The target is the HicB-like antitoxin of toxin-antitoxin system domain-containing protein, from the Terrabacteria group.

Target sequence: MTLREKIHATVYPGDQSGYVAECEEFAIVTQGQTLDEIMQNLSEAIALYLEDEDLNQLQVVAQPSIIVTFELVPQYA

Starting nanobody, numbered sequentially along the chain: EVQLVESGGGLVQPGGSLRLSCAASGFSISGGVMYWVRQAPGKGLEWVSEIVGRRGRTKYPDSVKGRFTISRDNAKNTLYLQMNSLRPEDTAVYYCAKGAPMGPHHAFDYRGQGTLVTVSS

Modelled complex:
């Protein structure tokens, strides 16, 4: 009944280089080499996904905001 | 280079079970969306399962829900499809597929050559 206004993604380091963004609510996983690129690619991937889907079935507003969590993997001594 | 190699297809009686495997190379299967899709004779591609990202969330269409289970072994970079309670309408070539990072739901960039599953008496 209540439409989602926010969707969530986690950004974490890729296996060899760069970053991966993985969406919690939708089947979206995308990549980028820099943080700017991954944010751009994540936004575009979500927009394309929503453009081709029935928003009522997904229970999401037309232009949701994206809450992004970054996972850091420091090198500990 | 991305490669996907399916195996495990064969002839099985209705009500039987079969487990398909997909050996992946050139990418990590946990770093994206993976699908099983199938193509029955004279028909288009139908998705039958998905497993998403590092968390491994899964989804199925109603036609196979409760009968098919997608899983993976990230250490072997291998995707599986356990098919139970098989029916003649499950007869198809089964493909594993690597989902496209951008595009509509179920879009994929790569698939294997497929493995034939025949469900017949």
């Amino acid at each position: 009944m209540t439409l989602r206004e926010k969707i969530h993604a986690t950004v974490y380091p890729g296996d060899q280089s760069g970053y991966v963004a993985e969406c919690e609510e939708f089947a979206i996983v995308t990549q980028g080499q820099t943080l700017d690129e991954i944010m751009q690619n994540l936004s575009e991937a979500i927009a394309l996904y929503l453009e081709d889907e029935d928003l009522n079935q997904l229970q999401v507003v037309a232009q949701p905001s994206i809450i992004v969590t970054f996972e850091l993997v420091p090198q500990y001594a | 280079e991305v490669q996907l190699v399916e195996s495990g297809g064969g002839l099985v009686q209705p009500g039987g079970s079969l487990r398909l495997s997909c050996a992946a190379s050139g990418f990590s299967i946990s770093g994206g969306v993976m699908y099983w899709v199938r193509q029955a004779p004279g028909k288009g591609l139908e998705w039958v399962s998905e497993i998403v990202g590092r968390r491994g969330r899964t989804k199925y269409p109603d036609s196979v829900k409760g009968r098919f289970t997608i899983s993976r072994d990230n250490a072997k970079n291998t995707l599986y499809l356990q098919m139970n309670s098989l029916r003649p309408e499950d007869t198809a070539v089964y493909y594993c597929a690597k989902g496209a990072p951008m595009g509509p739901h179920h879009a994929f960039d790569y698939r294997g050559q497929g493995t034939l599953v025949t469900v017949s008496s």

All structures and binding outcomes described here are computed rather than measured.

## Round 1: positions 54 and 57

Q: What does p.Arg54Phe/p.Arg57Gln do in the binder's CDR2 loop?

A: Computed binding goes down sharply, so the starting design remains the current lead. Binder Arg54 normally rests against target Tyr12 and forms a salt bridge with Glu71, while binder Arg57 hydrogen-bonds to the target backbone at Cys23, Glu24 and Phe26. The variant cannot be placed reliably. Losing positive charge beside an acidic surface may be why, but neither change is isolated.

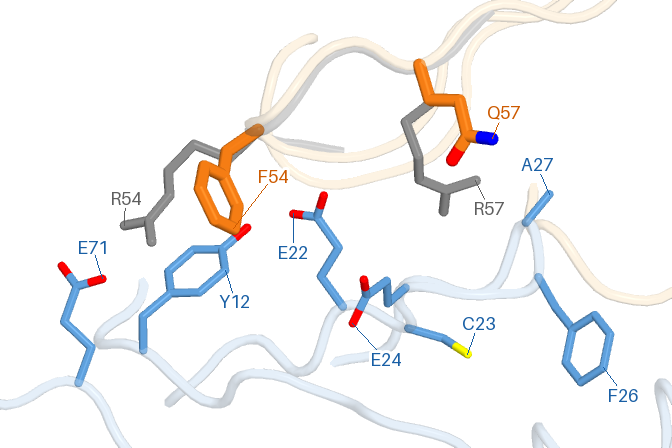
The p.Arg54Phe/p.Arg57Gln variant laid onto the earlier pose, with old side chains gray, new ones orange and target residues, including Tyr12, Glu24 and Glu71, blue. These views use one predicted model apiece and draw its polar contacts as dashes; a bond that most other predictions lack is treated as absent in the text.

## Round 2: position 31

Q: How does p.Gly31Glu fare in CDR1?

A: The modelled interface improves greatly, making this the current lead. Glycine only grazes target Val29 and Gln31. Glutamate lies against target Gly14, Asp15 and Val20, hydrogen-bonds to the Asp15 backbone and makes a backbone hydrogen bond with Gln31. The added contact apparently outweighs the nearby negative charge of Asp15.

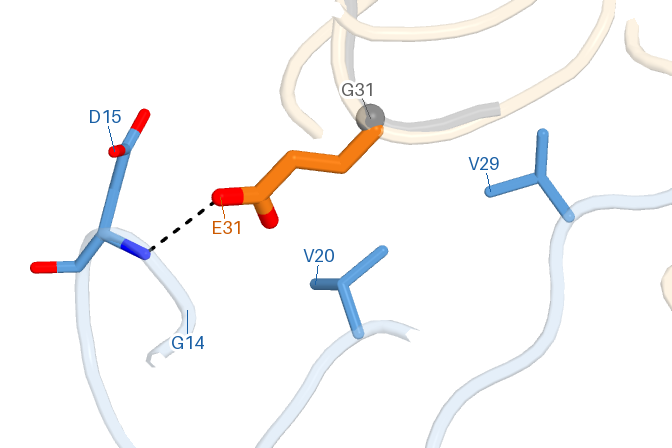
The p.Gly31Glu change beside target Gly14, Asp15 and Val20.

## Round 3: positions 33 and 52

Q: What follows from p.Val33Ile/p.Val52Lys?

A: The pair heavily underperforms the current lead in silico and is dropped. Both binder valines sit against target Ala27, and Val33 also meets target Val29. The variant has no dependable binding position, so crowding or charge at this nonpolar patch is only a possible cause.

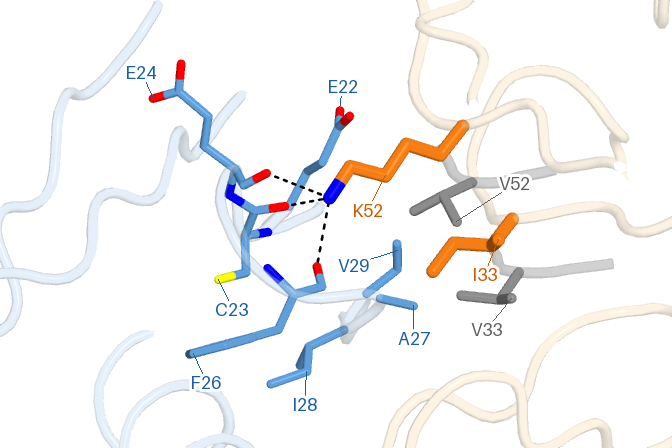
The p.Val33Ile/p.Val52Lys changes near target Phe26, Ala27 and Val29.

## Round 4: position 31

Q: How does p.Glu31His compare with the current lead?

A: Computed binding goes down steeply, and glutamate stays. Histidine still touches target Asp15 and Val20, hydrogen-bonds to Asp15 and keeps the bond with Gln31. However, the contact with target Gly14 and the bond to the Asp15 backbone disappear, as does binder Arg55's backbone bond with target Glu22. These losses may cost more than relieving the charge repulsion gains.

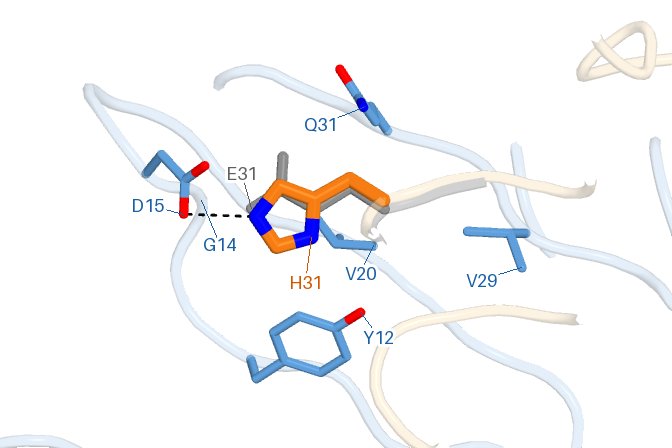
The p.Glu31His change with target Gly14, Asp15, Val20 and Gln31.

## Round 5: position 54

Q: What happens with p.Arg54Gly?

A: The modelled interface deteriorates severely, so arginine is retained. Glycine preserves the backbone hydrogen bond with target Glu22 but has no side chain to cover Tyr12 or pair with Glu71. This suggests that the arginine side chain supplies much of this position's value.

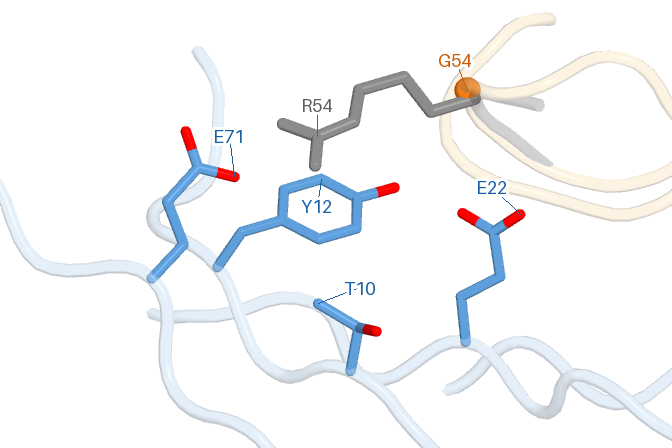
The p.Arg54Gly change facing target Tyr12, Glu22 and Glu71.

## Round 6: position 102

Q: What is the effect of p.Met102Leu in CDR3?

A: Computed binding is essentially unchanged, and the current lead keeps methionine. Both side chains lie along the target helix at Asn41, Glu44 and Ala45. Only methionine reaches target Leu48, so that contact seems dispensable.

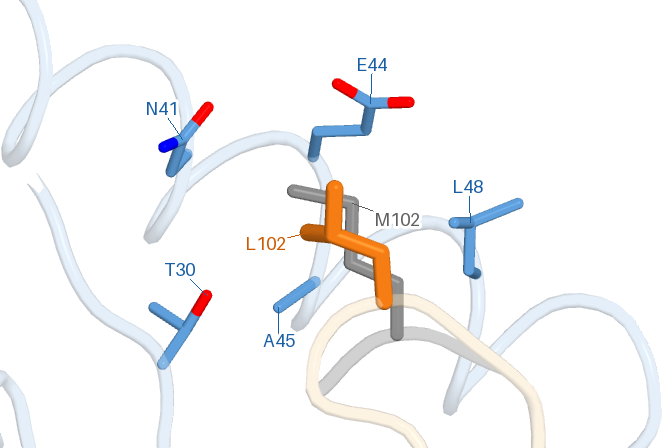
The p.Met102Leu change alongside target Asn41, Glu44, Ala45 and Leu48.

## Round 7: position 52

Q: How does the design respond to p.Val52Phe?

A: It underperforms by a wide margin in silico, and valine stays. Phenylalanine keeps the contact with target Ala27 and adds Phe26, but binder Arg55 loses its backbone bond with target Glu22, and binder Arg57 its bond to the target's Phe26 backbone. The bulky ring probably displaces its neighbours in the loop.

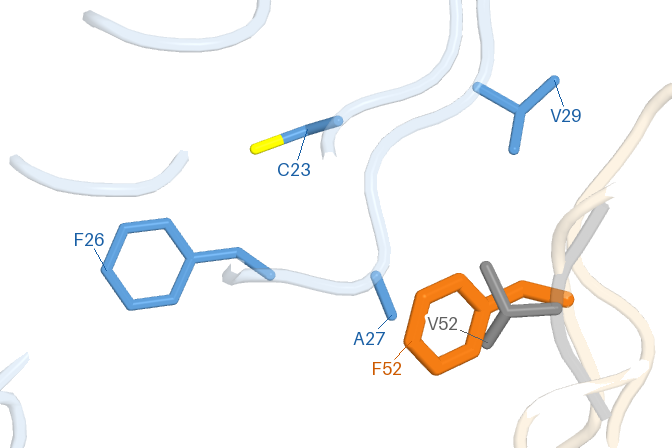
The p.Val52Phe change next to target Phe26 and Ala27.

## Round 8: position 54

Q: Where does p.Arg54Asn leave the design?

A: Computed binding goes down markedly, and the change is discarded. Asparagine retains contact with target Tyr12 and the backbone bond with Glu22, but the salt bridge to Glu71 is gone. Binder Glu31 also loses its bond with target Gln31. Together with the glycine result, this points to a need for arginine's reach and charge.

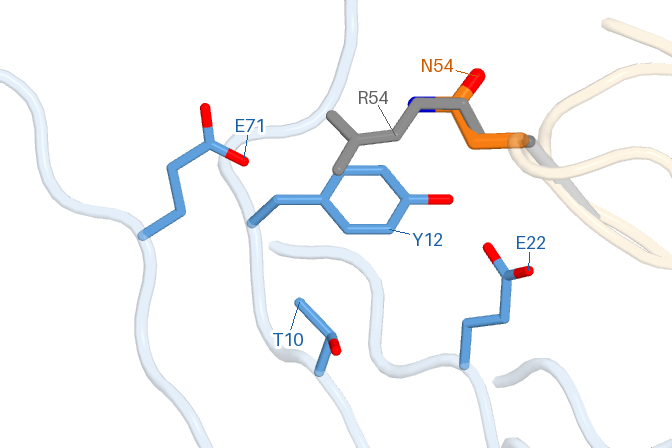
The p.Arg54Asn change with target Tyr12, Glu22 and Glu71.

## Round 9: position 57

Q: What comes of p.Arg57Leu?

A: The modelled interface deteriorates, leaving the current lead in place. Leucine's side chain cannot donate arginine's hydrogen bonds to the backbone of target Cys23, Glu24 and Phe26, and it finds no lasting contact. Binder Arg55 gains a salt bridge with target Glu22 and bonds to the Cys23 and Glu24 backbone, which may cushion the loss.

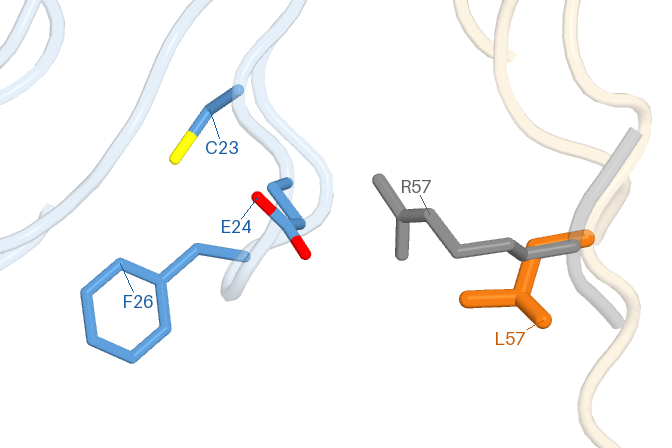
The p.Arg57Leu change near target Cys23, Glu24 and Phe26.

## Round 10: positions 32 and 101

Q: How does p.Gly32Tyr/p.Pro101Val perform?

A: It outperforms the current lead in silico, and both changes carry forward. Where glycine merely brushes target Val29, tyrosine settles against Gln31. Valine preserves proline's contact with target Thr30, and binder Ser28 gains a hydrogen bond to target Asp15. A broader CDR1 contact could explain the gain, though neither change can be credited alone.

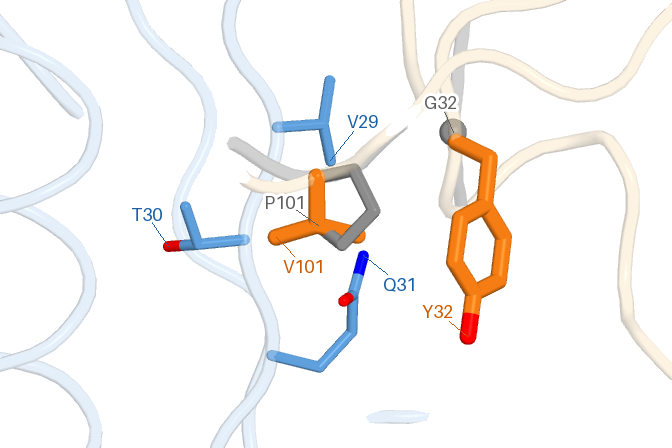
The p.Gly32Tyr/p.Pro101Val changes beside target Val29, Thr30 and Gln31.

## Round 11: position 53

Q: What does p.Gly53Asp do in CDR2?

A: Computed binding goes down drastically, so glycine remains. It makes only faint contact with target Glu22 and Val29, and the aspartate variant yields no trustworthy arrangement to inspect. There may be too little room for a side chain, or Glu22 may repel the added acid.

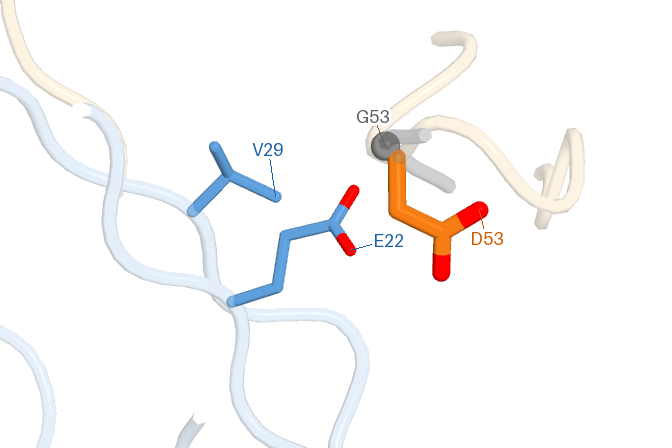
The p.Gly53Asp change near target Glu22 and Val29.

## Round 12: position 105

Q: What is the result of p.His105Pro in CDR3?

A: The modelled interface improves, and this variant becomes the current lead. Histidine touches target Tyr49 and hydrogen-bonds to it, whereas proline gives up the bond and nestles against both Tyr49 and Glu53. Binder Arg57 also gains a salt bridge with target Glu22 and contact with Glu24. Proline's rigid ring may hold the loop in a favorable shape.

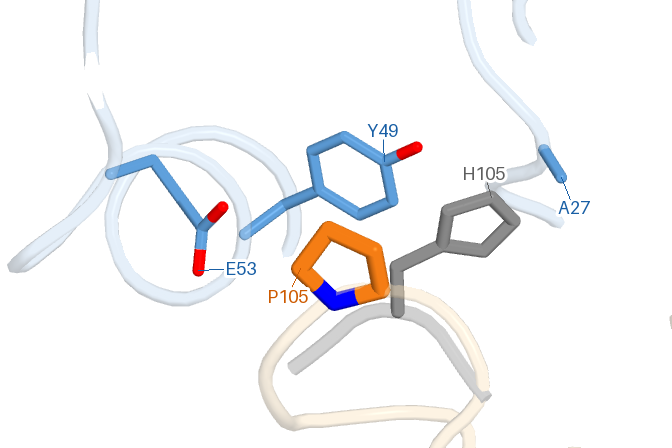
The p.His105Pro change with target Tyr49 and Glu53.

## Round 13: position 52

Q: How does p.Val52Asp turn out?

A: It underperforms severely in silico and is set aside. Valine's contact with target Ala27 is nonpolar, and burying a carboxylate there would probably be costly. No reliable placement emerges for the variant to confirm this.

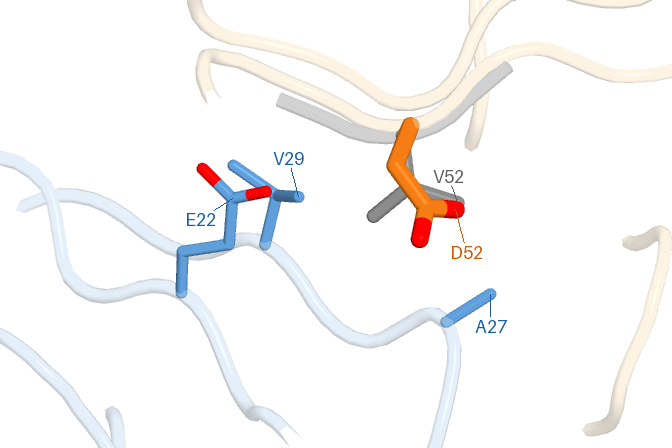
The p.Val52Asp change by target Glu22, Ala27 and Val29.

## Round 14: position 28

Q: What happens in CDR1 with p.Ser28Thr?

A: Computed binding holds about level, and serine is kept. Its hydrogen bond to target Asp15 gives way to a glancing touch from threonine. Meanwhile, binder Val33 gains contact with target Ile28, and binder Glu31's charge no longer sits close to target Asp15. These shifts may cancel out.

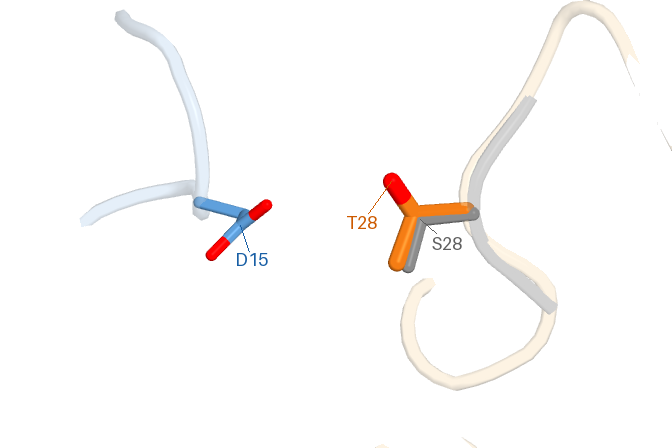
The p.Ser28Thr change beside target Asp15.

## Round 15: positions 31 and 33

Q: How does p.Glu31Lys/p.Val33Ile fare?

A: The modelled interface deteriorates greatly, and neither change is kept. In the current lead, Glu31 engages target Asp15, Val20 and Gln31, while Val33 covers target Ala27 and Val29. Lysine might seem a natural partner for Asp15, but the variant cannot be positioned with confidence, so contacts offer no explanation. Isoleucine also features in round 3, again with a second change, leaving its own effect unknown.

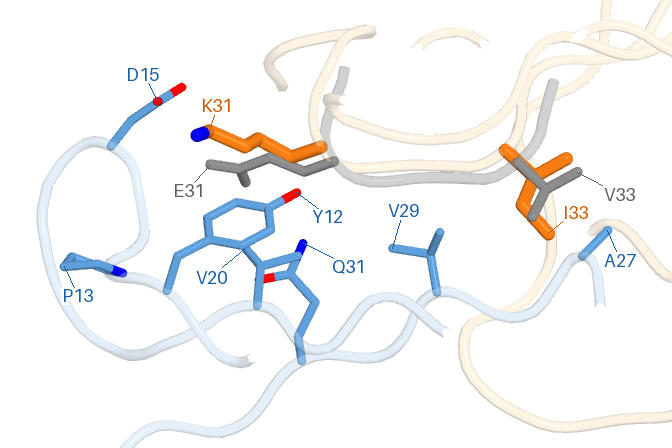
The p.Glu31Lys/p.Val33Ile changes with target Asp15, Val20, Ala27 and Val29.

## Round 16: positions 57 and 105

Q: What does p.Arg57Phe/p.Pro105Val bring?

A: Computed binding goes down a long way, and the current lead stands. Phenylalanine only skims target Glu24, forfeiting arginine's salt bridge and bonds to the target backbone. Valine meets target Asp52 instead of Tyr49 and Glu53. Binder Val52 and Arg55 gain contacts, but Val33 leaves target Ala27 and Val29, and binder Arg54 loses a backbone bond with target Tyr12. Round 9 suggests that replacing Arg57 accounts for part of the decline.

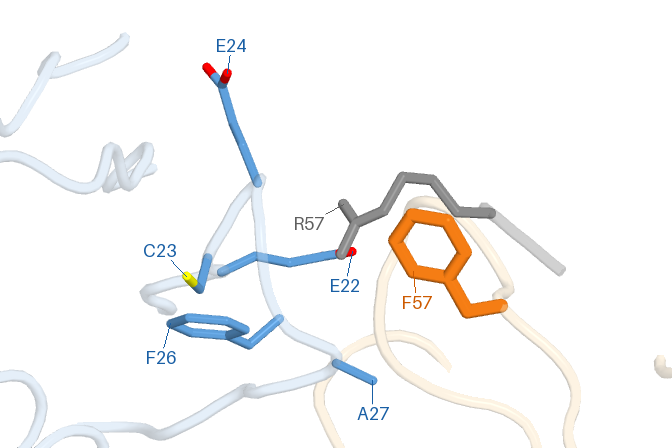
The p.Arg57Phe change near target Glu22, Cys23, Glu24 and Phe26.

## What the target wants

The best design is the round 12 variant, carrying p.Gly31Glu/p.Gly32Tyr/p.Pro101Val/p.His105Pro. It far outperforms the start in silico, and its interface is predicted with confidence.

Final sequence: EVQLVESGGGLVQPGGSLRLSCAASGFSISEYVMYWVRQAPGKGLEWVSEIVGRRGRTKYPDSVKGRFTISRDNAKNTLYLQMNSLRPEDTAVYYCAKGAVMGPPHAFDYRGQGTLVTVSS

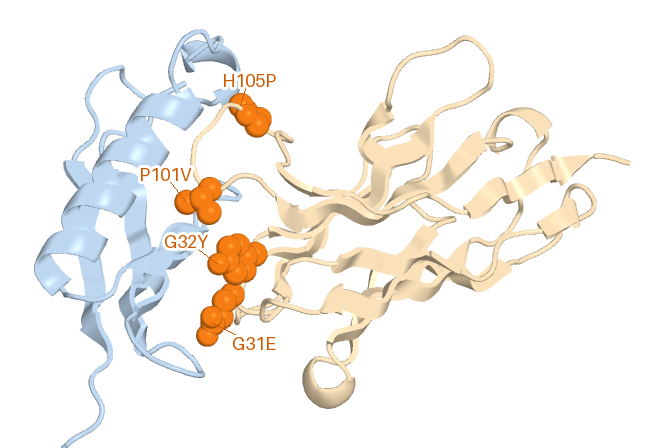
The final complex, with the target pale blue, the binder pale orange and side chains that differ from the start as orange spheres.

In the binder's CDR2, the predictions favor long, positively charged hydrogen-bond donors: Arg54 for target Tyr12 and Glu71, and Arg57 for target Glu22 and the backbone just beyond it. They also favor compact residues opposite target Ala27 and Val29, where the binder keeps Val33, Val52 and Gly53.

In CDR1, they favor glutamate at position 31, reaching the backbone of target Asp15 despite the like charge. Binder Tyr32 and CDR3's Val101 are supported as a pair, against target Gln31 and Thr30. Along the target helix, binder position 105 does better with proline than histidine, while 102 accepts methionine or leucine. Position 28 likewise tolerates serine or threonine.

The predictions argue against replacing Arg54 or Arg57 with neutral residues, adding bulk or charge at 52, or placing aspartate at 53 or histidine at 31.